# Interface mutations in a minibinder against a CobE/GbiG C-terminal domain-containing protein

The target was a CobE/GbiG C-terminal domain-containing protein from Alphaproteobacteria.

Target sequence: MIVAGFGFTTSATLDSLKQALDATGYAMQIDGVATAADKTQTPAFVDFAKTQDCAVFKVATTEIEAAQTQTQSPISTRERGTGSVAEAAALSAAGPGATLIVSRQISNDRMATCAIAKGPNL

Starting binder sequence: SERNRRVRVTIRIETPEDVRRLKAVFIPPNGSSLEGGVLRVYLSKAKADAFVGRLRRNRYSFRRLREEVLQ

Computed backbone of the complex, before any changes:
Amino acid sequence: MIVAGFGFTTSATLDSLKQALDATGYAMQIDGVATAADKTQTPAFVDFAKTQDCAVFKVATTEIEAAQTQTQSPISTRERGTGSVAEAAALSAAGPGATLIVSRQISNDRMATCAIAKGPNL
Amino acid sequence: SERNRRVRVTIRIETPEDVRRLKAVFIPPNGSSLEGGVLRVYLSKAKADAFVGRLRRNRYSFRRLREEVLQ
Repeated sequence: MIVAGFGFTTSATLDSLKQALDATGYAMQIDGVATAADKTQTPAFVDFAKTQDCAVFKVATTEIEAAQTQTQSPISTRERGTGSVAEAAALSAAGPGATLIVSRQISNDRMATCAIAKGPNL
Repeated sequence: SERNRRVRVTIRIETPEDVRRLKAVFIPPNGSSLEGGVLRVYLSKAKADAFVGRLRRNRYSFRRLREEVLQ
């Protein structure tokens, strides 16, 4: 399962989210989209998710915070350089054993970010 | 190809607890629903298979009732 995870500001539009996804190179290959649970009802994200015709995953804030804590360890942070909401959402929604295959990409307007994670092939 | 064909997969989520778990993390895509423990998912074959695999990996108790190939 290939999942696009998103972080975005309150000013983000449908185009912001599309730009961030396009920047990953995976726009035609995703099986689901994900973001923080409290952002899933944001109008721009709702409209964007409709254009993707795929599953939409809510990721609990506690899961995002736990993933960011793990990536902030001295070794993990140095090696990956990550702590983004987009990456955490993608990994959590792709499921146990997921790997990050595209680190976060930023929309041209800087209002949205997107990362790609892949769950295990089983 | 067959992977890109649209399907409707009907799934029984076997327990009320697993219905609650699923609602906490999942929003049905357009034309899909989760009502009365019955999940109807309307996706491409590839995406439907990926979603069913996720249910299994996350240890949901479920049963596939049918899969209908649509256009």

All structures and effects described here were computed with a structural model and, though plausible, have not been checked by measurement.

## The target's strand and surrounding loops

The first mutant, p.Arg6Asp, replaced an arginine in the binder's first strand that formed a salt bridge with target Asp53. Predicted affinity decreased relative to the starting design. The binder could no longer be placed reliably, probably because an attractive charge pair had become two repelling carboxylates.

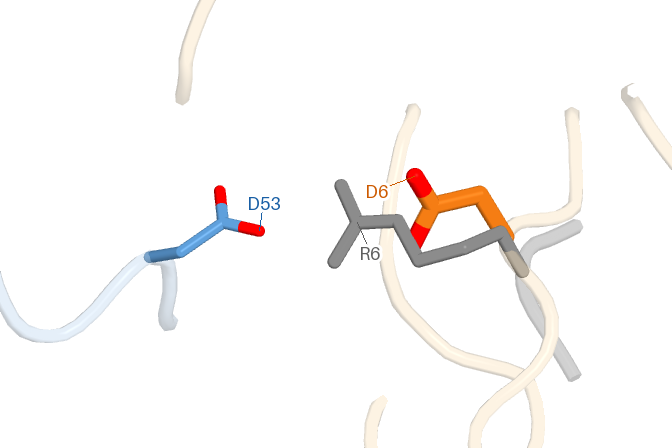
The p.Arg6Asp site with target Asp53, showing the old side chain in gray, the new one in orange and the target residue in blue. Throughout, dashed lines are the polar contacts of just the one model drawn; the text counts only contacts that most of the models share.

In the binder's second helix, p.Arg56Gln altered a residue that only grazed target Leu122. Predicted binding was essentially unchanged. Glutamine made no persistent contact, suggesting that the original one had contributed little.

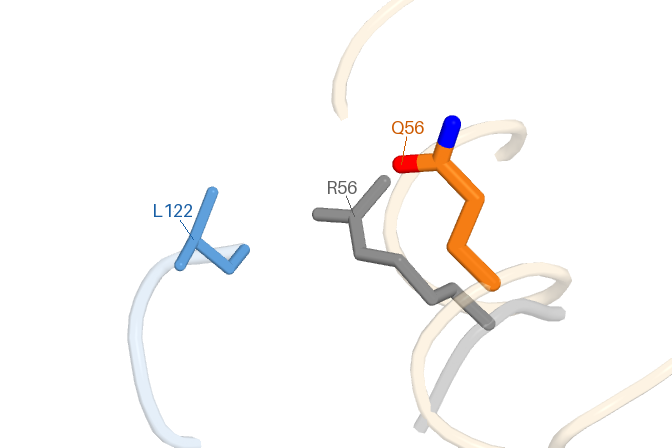
Binder mutation p.Arg56Gln beside target Leu122.

The mutation p.Val25His lay in the first helix, where valine shared a backbone-to-backbone hydrogen bond with target Lys58. It was computed to be neutral. Histidine kept this bond, which requires no particular side chain. Elsewhere, binder Pro29 gained contact with target Ala55, while binder Ile27, Phe51 and Arg57 lost contact with target Thr40, Phe57 and Leu122, respectively.

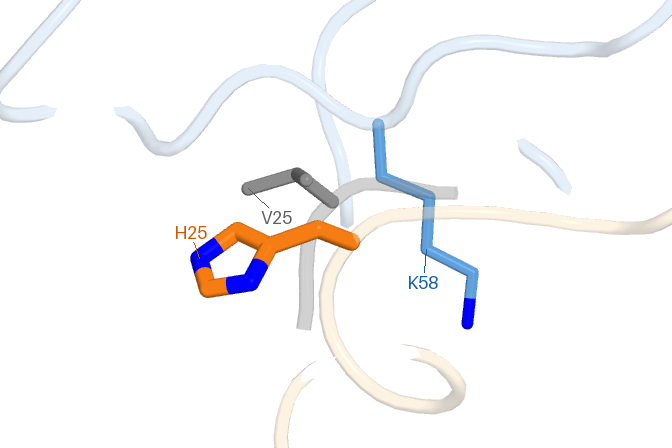
The p.Val25His site with target Lys58.

Leu43, in the binder's third strand, rested against target Cys54 and was replaced in p.Leu43Arg. This mutation was expected to hurt binding. No dependable binding arrangement emerged, plausibly because a long, charged side chain was poorly suited to a nonpolar contact with cysteine.

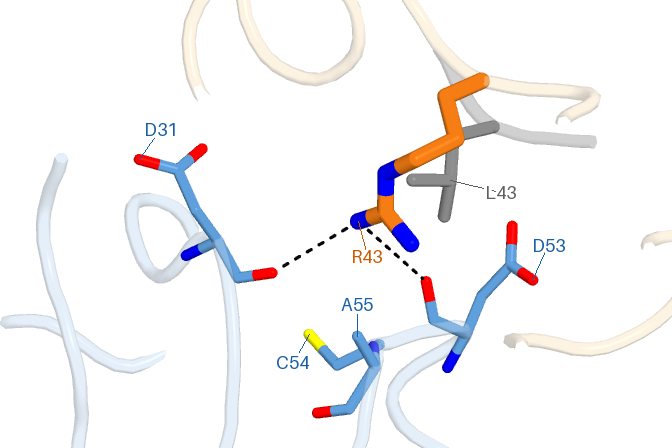
Binder mutation p.Leu43Arg with target Asp31, Asp53, Cys54 and Ala55.

With p.Val25Met, the position whose backbone bonded to target Lys58 received a longer hydrophobic side chain. Predicted affinity held steady. Methionine preserved the bond and reached target Phe57, but binder Phe26 lost its contact with that ring, so one interaction may simply have replaced another.

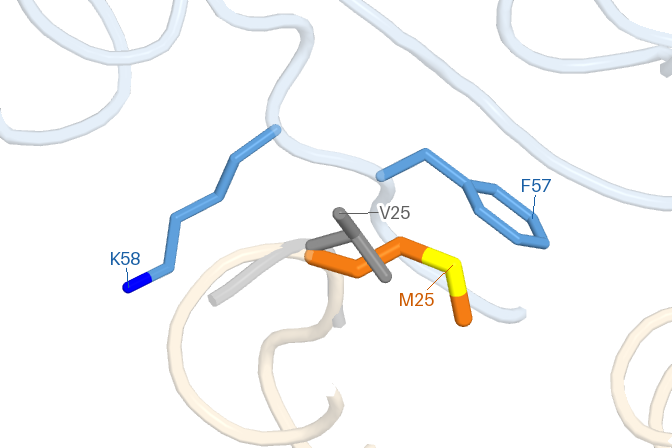
The p.Val25Met site with target Phe57 and Lys58.

The mutation p.Ala50Gly removed the methyl group from a second-helix residue lying against target Asp31. It was computed to be unfavorable, and the binder's placement became uncertain. Glycine may have both sacrificed a close fit and loosened the helix.

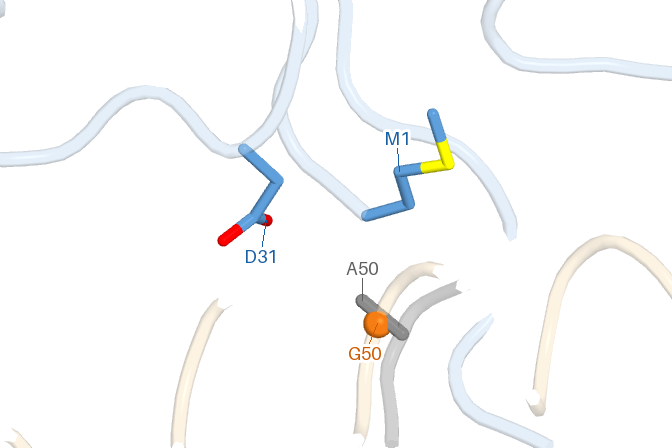
Binder mutation p.Ala50Gly near target Met1 and Asp31.

In the same helix, p.Lys47Gln replaced a lysine that hydrogen-bonded to the backbone of target Gln52 and Asp53 and lay alongside target Cys54. The change was predicted to diminish binding. The modelled complex was poorly defined, perhaps because a neutral amide could not match the reach and charge that lysine offered to backbone carbonyls.

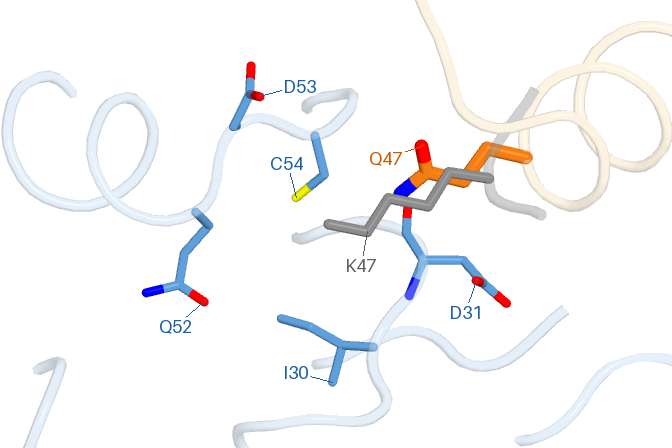
The p.Lys47Gln site with target Ile30, Asp31, Gln52, Asp53 and Cys54.

## The binder's helices and nearby strand and loop

The mutation p.Ala24Leu enlarged a first-helix residue that made only marginal contact with target Lys58. Computed affinity stayed about the same. Leucine engaged that lysine no more closely, and binder Arg57 lost contact with target Leu122. The starting sequence remained the best design so far.

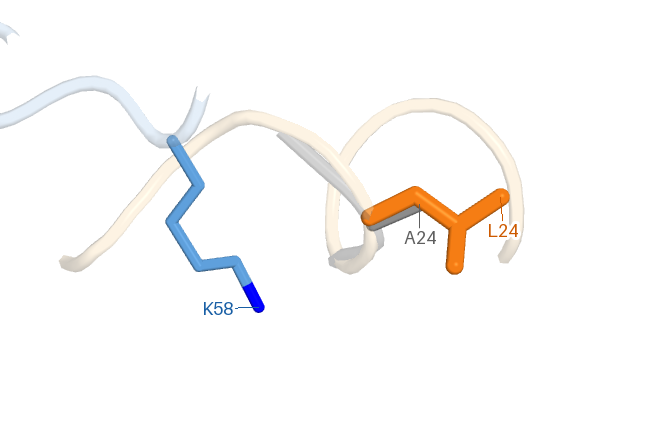
Binder mutation p.Ala24Leu beside target Lys58.

In the second helix, p.Arg57Ala shortened the arginine that leaned on target Leu122. Predicted affinity increased greatly. Alanine had no consistent target contact, so the contacts did not explain the gain, although removing a bulky, flexible charge in favor of a good helix former may have helped. This mutant became the best design so far and the basis for subsequent changes.

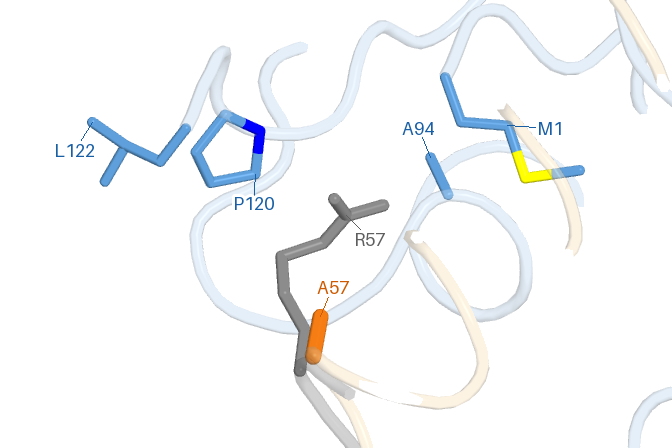
The p.Arg57Ala site with target Met1, Ala94, Pro120 and Leu122.

On that background, p.Ala24Ile changed the alanine that brushed target Lys58. A decrease in affinity was predicted. The contact remained marginal and offered no explanation. Because leucine had been tolerated, albeit in the starting design, the cost may have come from placing a β-branched residue in a helix rather than from size alone.

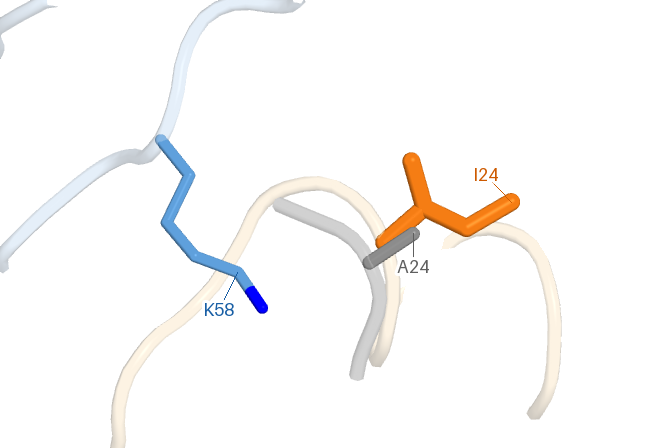
Binder mutation p.Ala24Ile beside target Lys58.

The mutation p.Ser44Pro affected a third-strand serine in slight contact with target Asp53. It was expected to help binding. Proline sat more fully against that aspartate, and binder Ala57 now met target Leu122. These contacts were not necessarily the cause, since removing serine's polar hydroxyl could itself have suited the site. The best design so far became p.Ser44Pro/p.Arg57Ala.

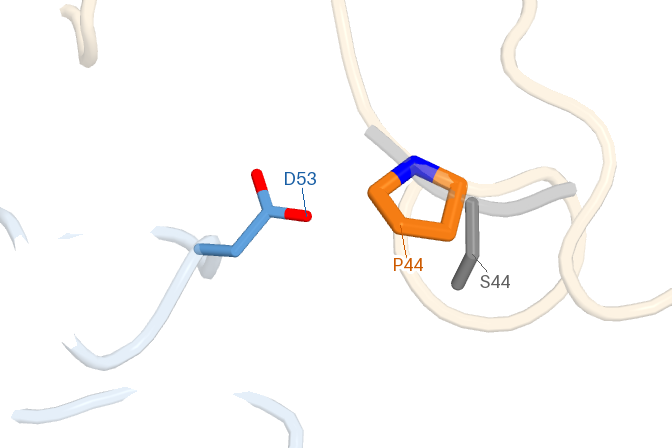
The p.Ser44Pro site with target Asp53.

Next, p.Lys47Asn replaced the second-helix lysine that touched target Cys54 and bonded to the backbone of target Gln52 and Asp53. This mutation was computed to be strongly unfavorable. As with glutamine, no trustworthy placement was obtained. Both amides are shorter than lysine and uncharged, which supported the inference that this site needed a long, cationic hydrogen-bond donor.

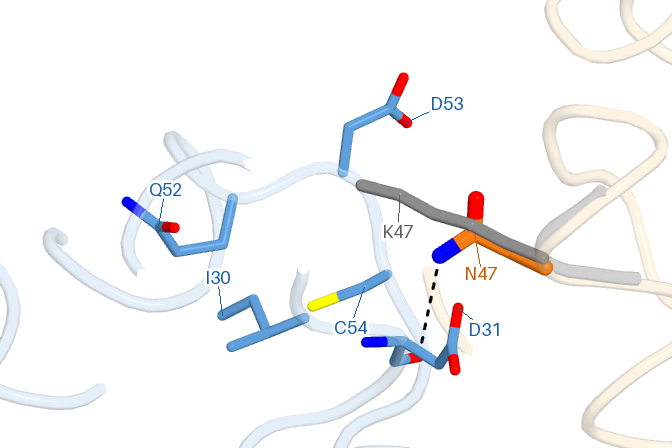
Binder mutation p.Lys47Asn with target Ile30, Asp31, Gln52, Asp53 and Cys54.

In a binder loop, p.Pro29Phe put an aromatic ring in place of a proline that skimmed target Cys54. It was predicted to diminish binding and was not retained. Binder Phe29 and Phe51 both gained contact with target Ala55, while binder Phe26 lost it. The new ring may have disturbed the existing packing, or the loop may have depended on proline's rigidity.

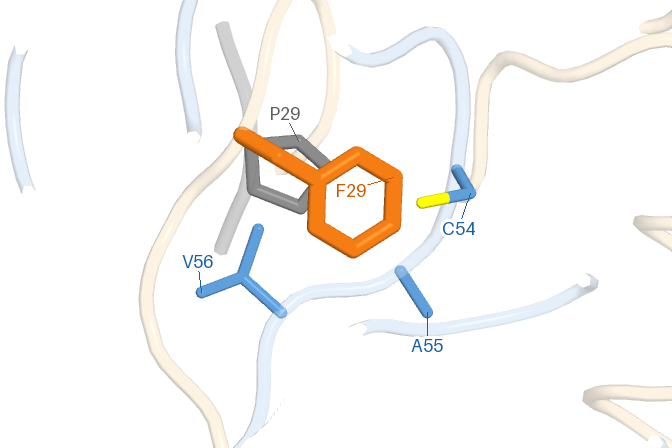
The p.Pro29Phe site with target Cys54, Ala55 and Val56.

## The target surface at Met1 and Phe57

The mutation p.Arg54Trp replaced a second-helix arginine that lay across target Met1 and Phe57 and hydrogen-bonded to the backbone of target Ala93. It was predicted to boost binding substantially. Tryptophan kept all of these interactions, while binder Phe26 regained contact with target Phe57 and binder Pro29 settled against target Cys54. The indole probably covered this hydrophobic surface better while still supplying a hydrogen-bond donor. The best design so far was now p.Ser44Pro/p.Arg54Trp/p.Arg57Ala.

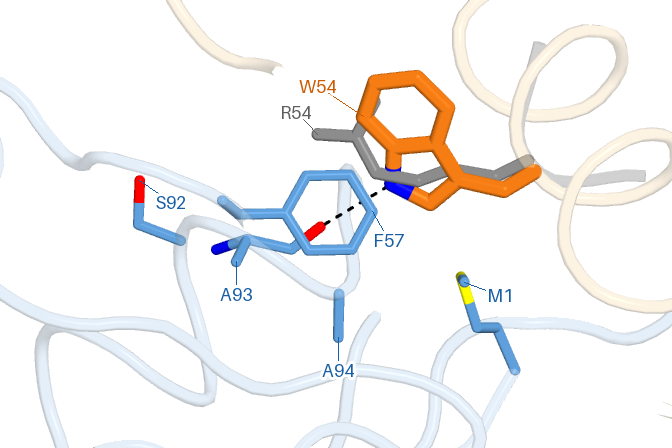
Binder mutation p.Arg54Trp with target Met1, Phe57, Ser92, Ala93 and Ala94.

One helical turn away, p.Phe51Val shrank another side chain that contacted target Met1 and Phe57. There was little change in predicted affinity, and the mutation was not carried forward. Valine only grazed target Met1 and Ala55, suggesting that the larger ring was dispensable, possibly because binder Trp54 covered the same surface.

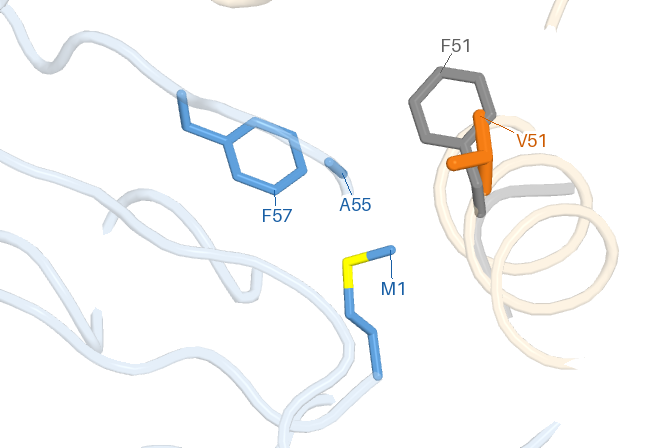
The p.Phe51Val site with target Met1, Ala55 and Phe57.

## The target loop at Asp53

In the third strand, p.Pro44Ala removed the proline ring that rested on target Asp53. The computed effect was negligible, and proline was kept. Alanine made no lasting target contact, implying that neither the ring nor its contact was essential in this background.

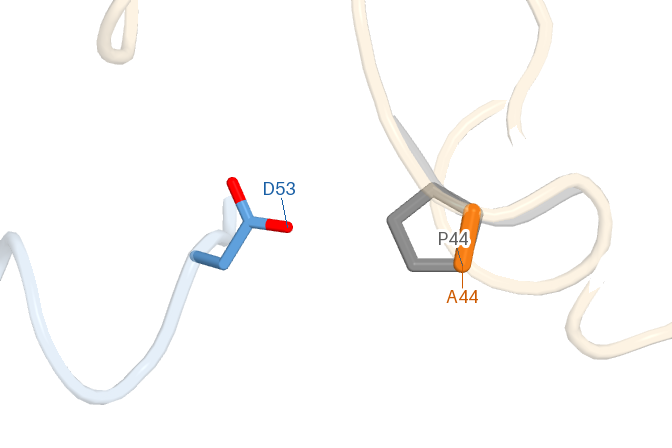
Binder mutation p.Pro44Ala beside target Asp53.

The mutation p.Pro44Arg exchanged the same proline, adjoining target Asp53, for a positively charged residue. It was expected neither to help nor to hurt. Arginine made only glancing contact with the aspartate and formed no salt bridge. Since proline, alanine and arginine performed alike, the earlier gain may have reflected the loss of serine, although serine was not retested alongside binder Trp54.

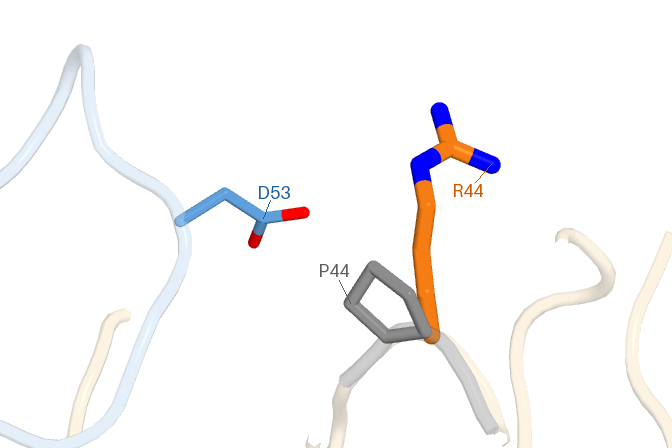
The p.Pro44Arg site with target Asp53.

## The interface as a whole

The best design overall was p.Ser44Pro/p.Arg54Trp/p.Arg57Ala. Its predicted binding was far better than that of the starting design, and its interface was modelled with confidence.

Final binder sequence: SERNRRVRVTIRIETPEDVRRLKAVFIPPNGSSLEGGVLRVYLPKAKADAFVGWLRANRYSFRRLREEVLQ

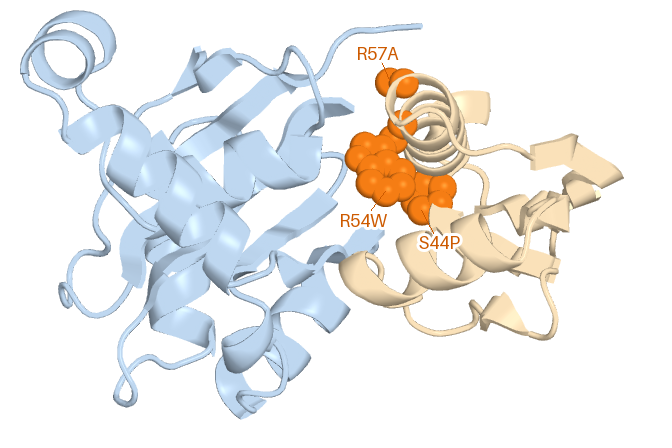
The final complex, with the target in pale blue, the binder in pale orange and the side chains that differ from the start as orange spheres.

The predictions favored a binder that followed the target's Ala55–Lys58 strand through backbone hydrogen bonds from binder Lys23, Val25 and Ile27, with hydrophobic support from Phe26 and Ile27. Around target Asp53 and Cys54, they favored long, positive side chains at binder positions 6 and 47 and a nonpolar one at 43. Alanine was preferred to glycine at binder position 50, against target Asp31. The largest predicted gains came from tryptophan at binder position 54, combining hydrophobic coverage with a hydrogen bond, and from a small alanine at 57.

Binder positions 25, 51 and 56 tolerated the substitutions tested, and position 44 accepted proline, alanine or arginine. The predictions argued against charge reversal at 6, arginine at 43, neutral amides at 47, phenylalanine at loop position 29, and helix residues such as glycine at 50 or β-branched isoleucine at 24.